Designing a minibinder against an amidophosphoribosyltransferase-like protein

The target, an amidophosphoribosyltransferase-like protein from Candidatus Moranbacteria, has this sequence, possibly one domain of the whole: MIGKIKKIILDTLFPVICLGCRKNDCWLCEECFRGIPLRREQICPACENKTTVSGFLCISCQTGRKFLLDALISSVSYENQNVKKMVHYFKYRFVFSLSEPLARLQTKALLSHHIPLPRAIIPVPLHPRRLRWRGFNQALLLAEYISQNLAPPLKIPVLDILERRKYNKPQMELGNYQDRLENVRNLFKMRSGAVFDNIKGKTVYLIDDIATTGATLEECAKTLKESGVKKVIAVVIARQTLKK

The starting binder is a 93-residue minibinder: QNTFKVTAEITDKDDNKPKTYEKEGEVSDDTEDIATFGRSVLQGILKELDPYLKKPNVSFNAKVKAKDPSPEAKKIAKEIAKSLIAAIEIYII

The site combines target helices, bearing R104, T107, K108, L111 and N149, with loops that include R40, H113 to L117 and A151 to L154. Binder helix 1 runs from target P153 and L154 past L111 toward R40, while helix 2 lies against target P152, T107, L111 and N149. Every structure and binding effect described here is predicted by computation, not measured. Each mutant is built on, and compared with, the best design so far, called the baseline.

What does R39K/A87N do? Binder R39, in helix 1, hydrogen-bonds to the backbone of target L110, and A87, in helix 2, only grazes target L111. Predicted binding is about the same, so the baseline stays. K39 bonds to the backbone of target I115 and rests on L117, while N87 meets target L111 and bonds to the backbone of N149 and L150. Elsewhere, binder E32 loses its salt bridge to target R119 and Q43 its bond to target L111, so gains and losses may cancel.

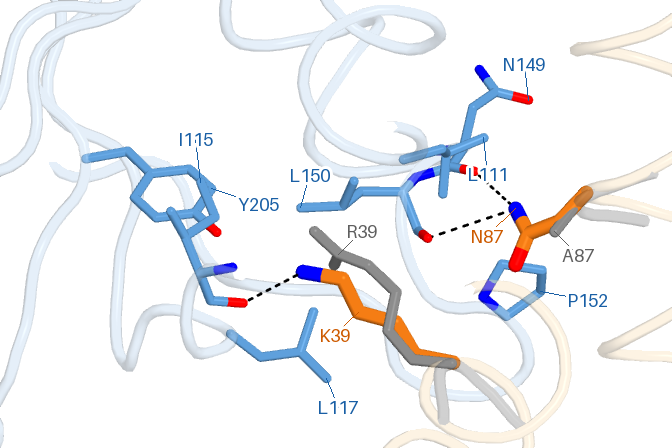
R39K/A87N is shown near target L111, I115, L117, N149 and L150, with old side chains gray, new ones orange and target residues blue. In every panel, a dashed line is a polar contact in that particular model; the text goes by what most predictions agree on, which may be fewer bonds.

How does I90L fare? Binder I90, in helix 2, sits against target T107, L111 and N149. The mutant is level with the baseline in silico and is not kept. L90 touches target R104, T107 and N149 and makes a backbone hydrogen bond to R104, but leaves L111. Leucine has the size and oiliness of isoleucine with different branching, which probably makes this an even trade.

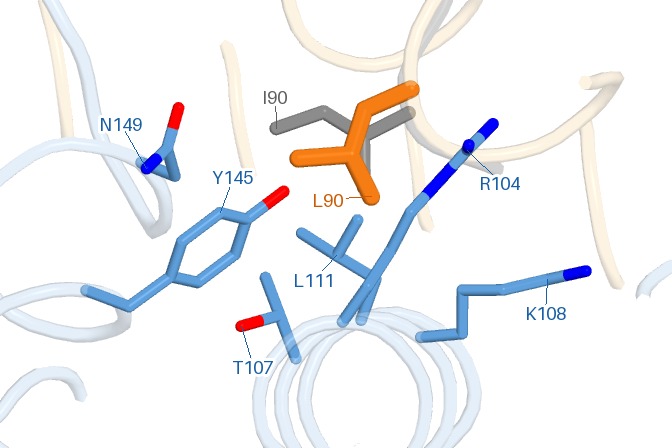
I90L is shown with target R104, T107, L111 and N149.

What happens with A35F/L42W, which puts two aromatic rings on helix 1? Binder A35 touches target L154, and L42 touches target L111. The result is a large predicted loss, and the pair is dropped. The mutant has no reliable docked position from which to read contacts. Crowding is a plausible cause, though either ring could be responsible.

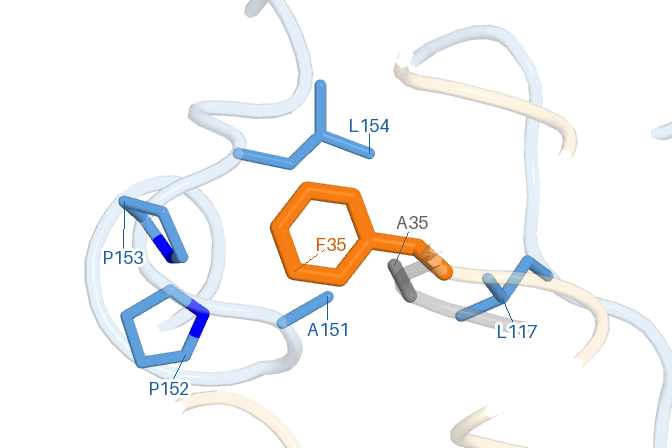
A35F is shown beside target L117 and A151 to L154.

How does the interface respond to R39S/Q43A? Binder R39 bonds to the backbone of target L110, while Q43, a turn along helix 1, bonds to the backbone of target L111 and leans on H114. The mutant is expected to reduce affinity and is set aside. Its placement is uncertain. Both new side chains may be too short to reach the target, but their effects cannot be separated.

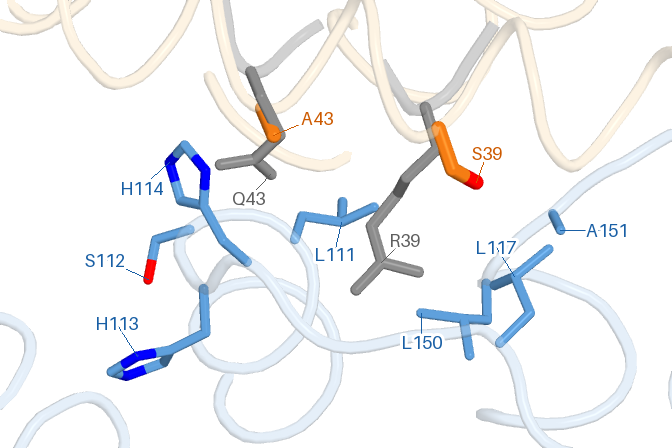
R39S/Q43A is shown with target L111, H113, H114 and L117.

What about I90W, at the helix 2 residue that meets target T107, L111 and N149? It underperforms badly in silico and is discarded. No dependable complex emerges. Since leucine was tolerated, the likely problem is that tryptophan's broad, rigid ring system does not fit against the target helices.

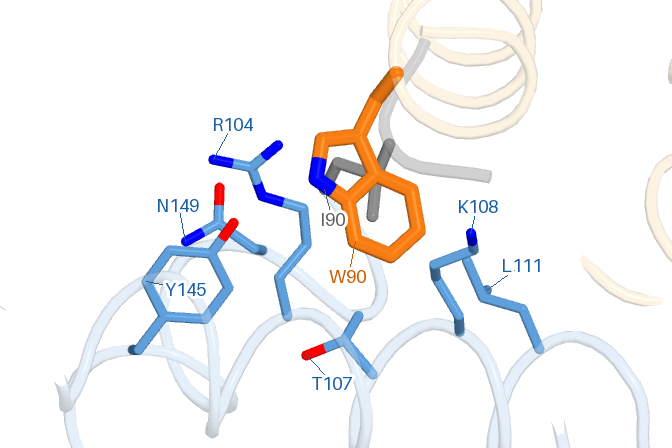
I90W, laid onto the earlier design's pose, is shown with target R104, T107, L111 and N149.

Where does E32P/E79Y lead? Binder E32, in helix 1, forms a salt bridge with target R119 and touches L154, while E79, in helix 2, brushes target P153. Predicted affinity falls sharply, and the baseline stands. The binding arrangement is unresolved. Proline removes the charge and can distort a helix, and tyrosine adds bulk, so either might be at fault.

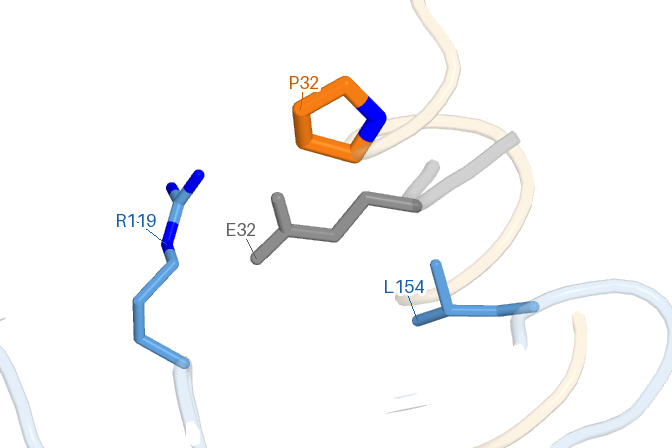
E32P, laid onto the earlier design's pose, is shown near target R119 and L154.

What follows from I93A, at the binder's C-terminus? I93 makes only glancing contact with target E30, F33, R34, R104 and K108. This is a predicted gain, and I93A joins the baseline. A93 forms a backbone hydrogen bond to target K108. A large hydrophobic group probably gains little among these mostly charged neighbors, and trimming it may let the chain end settle.

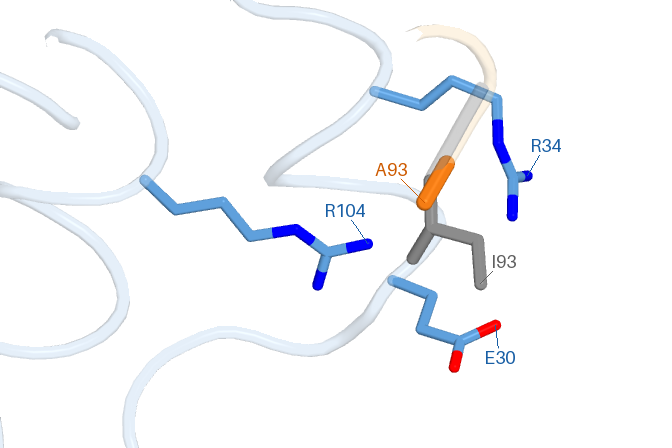
I93A is shown with target E30, R34 and R104.

Does L42V change anything? Binder L42 rests on target L111 from helix 1. Predicted affinity hardly moves, and leucine stays. The shorter V42 just skims target L111, and binder Q43 and I90 lose their contacts with it. Binder L46 now touches it instead, and Y91 gains a backbone bond to target K108, which may compensate.

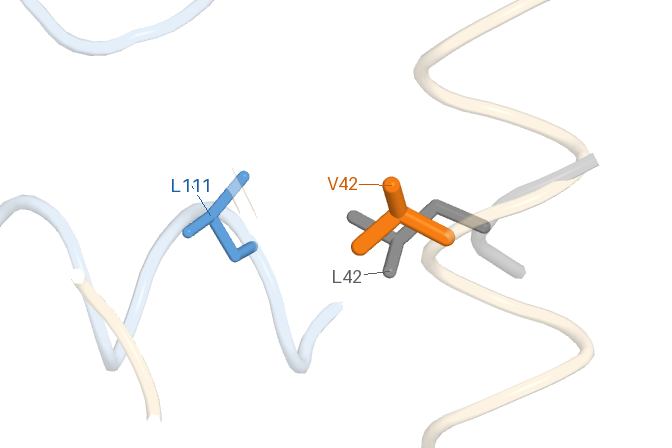
L42V is shown beside target L111.

What is the effect of T7V, in strand 1, where binder T7 has no lasting contact with the target? The prediction is essentially unchanged, and the substitution is not adopted. V7 also stays clear of the target, as suits a similarly shaped replacement away from the interface.

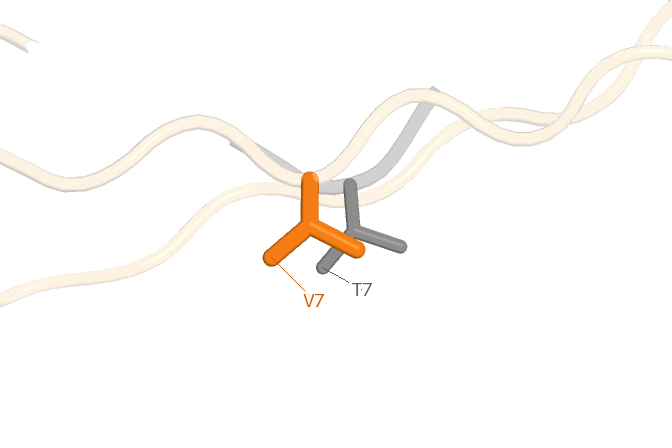
T7V is shown with no target residue close enough to draw.

And what of D50N? Binder D50, in helix 1, formed a salt bridge with target R40 in the starting design, but has no steady partner in the current baseline. The mutant is expected to reduce affinity, so aspartate remains. N50 finds no partner either, while binder A35 gains contact with target A151 and Y91 a backbone bond to target K108. These contacts do not explain the loss, though removing a negative charge near target R40 may weaken a longer-range attraction.

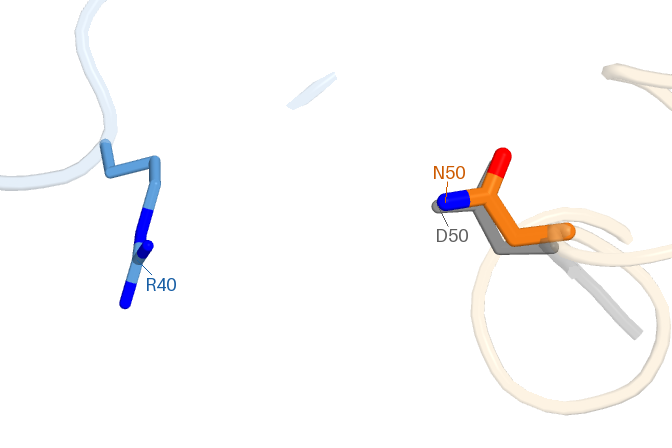
D50N is shown near target R40.

How does helix 2 take A86I/I90V? Binder A86 touches target P152, and I90 touches target T107, L111 and N149. The mutant underperforms in silico and is left behind. I86 still meets target P152, but V90 contacts target R104 and T107 while losing L111 and N149. Binder R39 also loses a bond to the backbone of target H113. Valine may be too short, or the bulkier I86 may shift the helix.

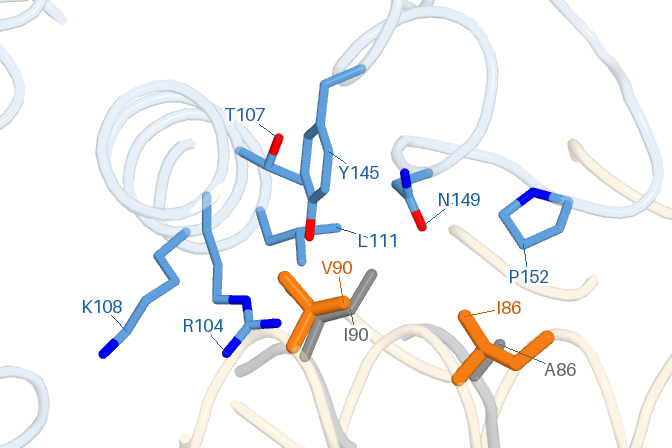
A86I/I90V is shown with target R104, T107, L111, N149 and P152.

What comes of E79I/I90W? Binder E79 lies at the fringe of target P153, and I90 again sits on target T107, L111 and N149. A large predicted loss rules out the pair. No trustworthy docking is found. I90W did the same alone on the starting design, so tryptophan is the likelier cause, and little can be said about I79.

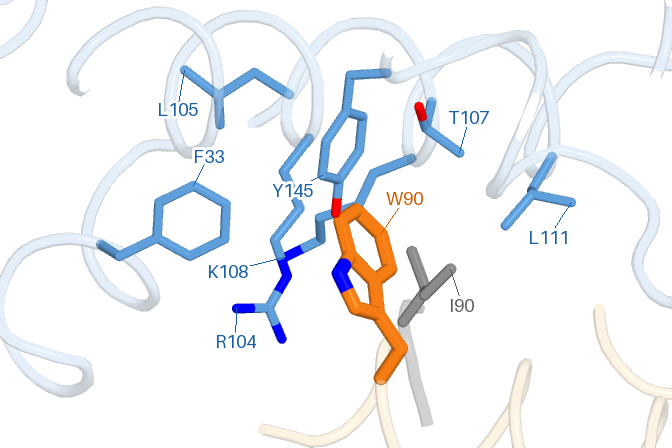
I90W, laid onto the earlier design's pose, is shown among target R104, T107, K108 and L111.

Does A87G matter, given that binder A87 makes only slight contact with target L111? It is expected to reduce affinity and is not retained. G87 remains marginally in touch with that leucine, but binder R39 loses its bond to target H113, and Q43 loses target L111 and H114. New contacts from binder I34 and L46 apparently do not make up for this. Glycine tends to loosen helices, which may unsettle the interface.

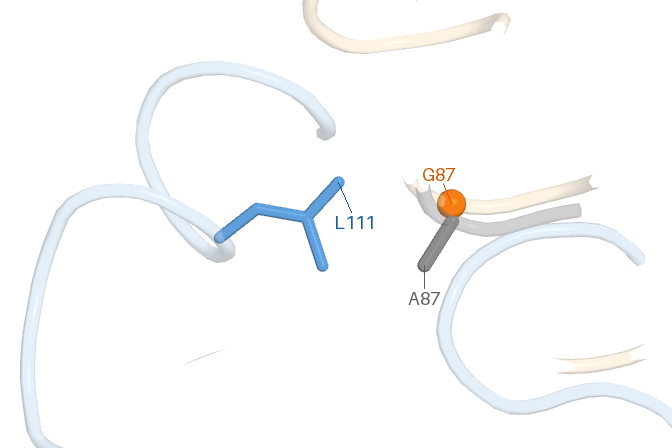
A87G is shown beside target L111.

What happens with A87L/Y91F? These residues are a turn apart on helix 2, where A87 grazes target L111 and Y91 grazes target K108 and S112. The mutant outperforms by a wide margin in silico, and both substitutions enter the baseline. L87 nestles against target L111 and P152, and F91 against target L111 and K108. On helix 1, R39 gives up bonds to the backbone of target L110 and H113 and comes to rest on L111, while I34 reaches target P153 and A35 moves from target L154 to A151. Fuller hydrophobic burial around target L111 is the likely reason, although neither substitution is tested alone.

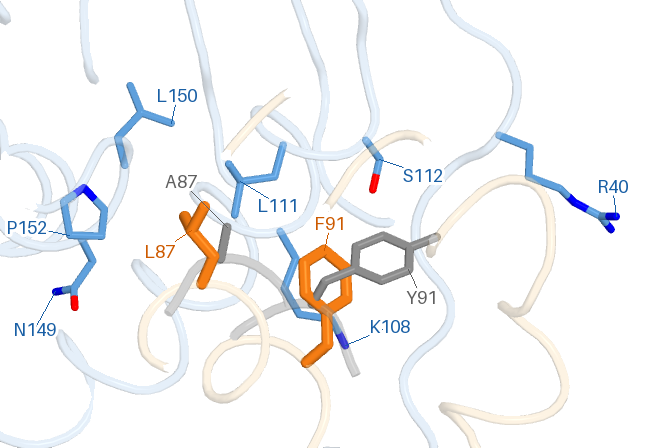
A87L/Y91F is shown with target K108, L111, S112 and P152.

How does T36V compare? Binder T36, in helix 1, lightly touches target L117. There is no clear predicted change, and threonine is kept. V36 is just as peripheral, so exchanging a hydroxyl for a methyl probably buries little extra surface.

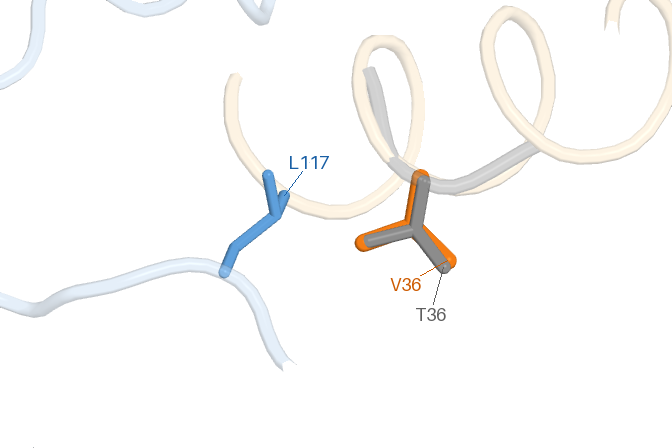
T36V is shown near target L117.

What does R39I/I90L bring? Binder R39 now lies on target L111, L117 and A151 and bonds to the backbone of I115. Binder I90 contacts target T107, K108, L111 and N149, with a backbone bond to R104. The pair is expected to enhance affinity and becomes the baseline. I39 keeps the nonpolar contacts without the hydrogen bond, while L90 retains only the backbone bond. Binder Q43 regains its bond to target L111 and D50 its salt bridge to target R40, although binder K54 also nears that like charge. Isoleucine may suit the oily patch better than a charged arginine. I90L alone was neutral, which points toward R39I, but that was in a different background and does not settle the credit.

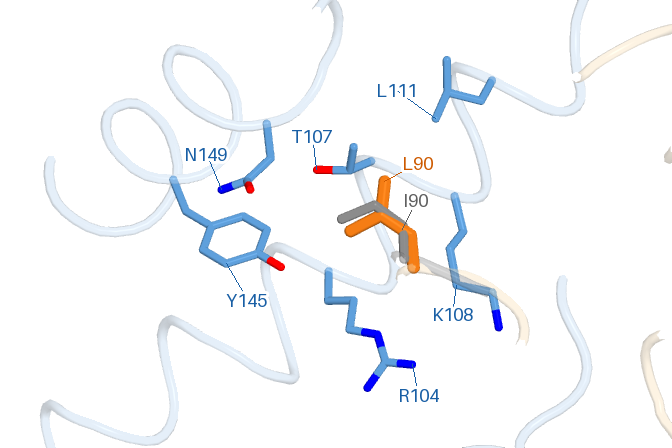
I90L is shown with target R104, T107, K108, L111 and N149.

What about S59A/A66P, in strand 3, where neither binder residue holds a contact with the target? The mutant ties with the baseline in silico and is not taken forward. A59 and P66 make no steady target contacts either, which probably explains the indifference.

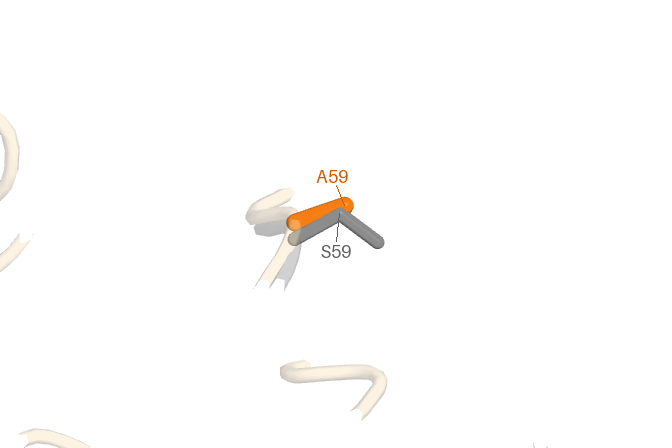
S59A is shown with no target residue within drawing range.

The best design overall carries R39I/A87L/L90's substitution I90L/Y91F/I93A. It has a confidently modelled interface and a large predicted gain over the start.

Its sequence is: QNTFKVTAEITDKDDNKPKTYEKEGEVSDDTEDIATFGISVLQGILKELDPYLKKPNVSFNAKVKAKDPSPEAKKIAKEIAKSLIALIELFIA

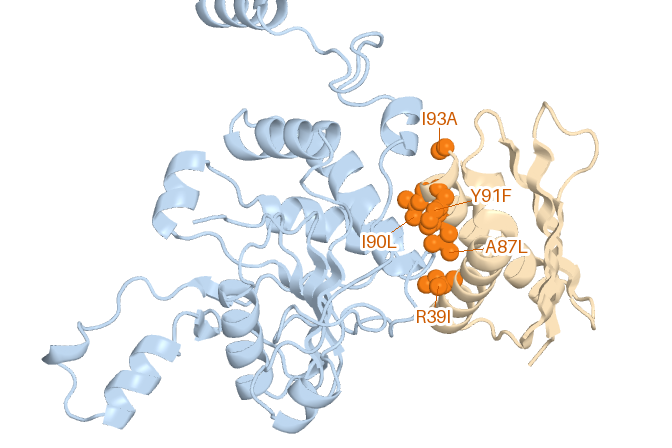
The final complex is shown with the target pale blue, the binder pale orange and the side chains that differ from the start as orange spheres.

The predictions favor a binder that surrounds target L111 with well-fitted hydrophobic side chains. Isoleucine at binder 39 and leucine at 42 approach it from helix 1, and leucine at 87 and phenylalanine at 91 from helix 2. I39 also covers target L117 and A151, and L87 reaches target P152. Valine is tolerated at 42, position 90 accepts isoleucine or leucine, and the terminal position 93 does better with alanine than isoleucine.

Around this core, the favored design keeps binder T31, E32, I34, A35 and A86 along the target's A151 to L154 loop. Binder Q43 and S83 hydrogen-bond to target backbone, and an acidic residue at 50 faces target R40. The predictions argue against tryptophan at 90, glycine at 87 and asparagine at 50. They also disfavor A35F/L42W, R39S/Q43A, E32P/E79Y and A86I/I90V, though only as pairs. The substitutions tried in the strands and at peripheral position 36 offer no predicted benefit.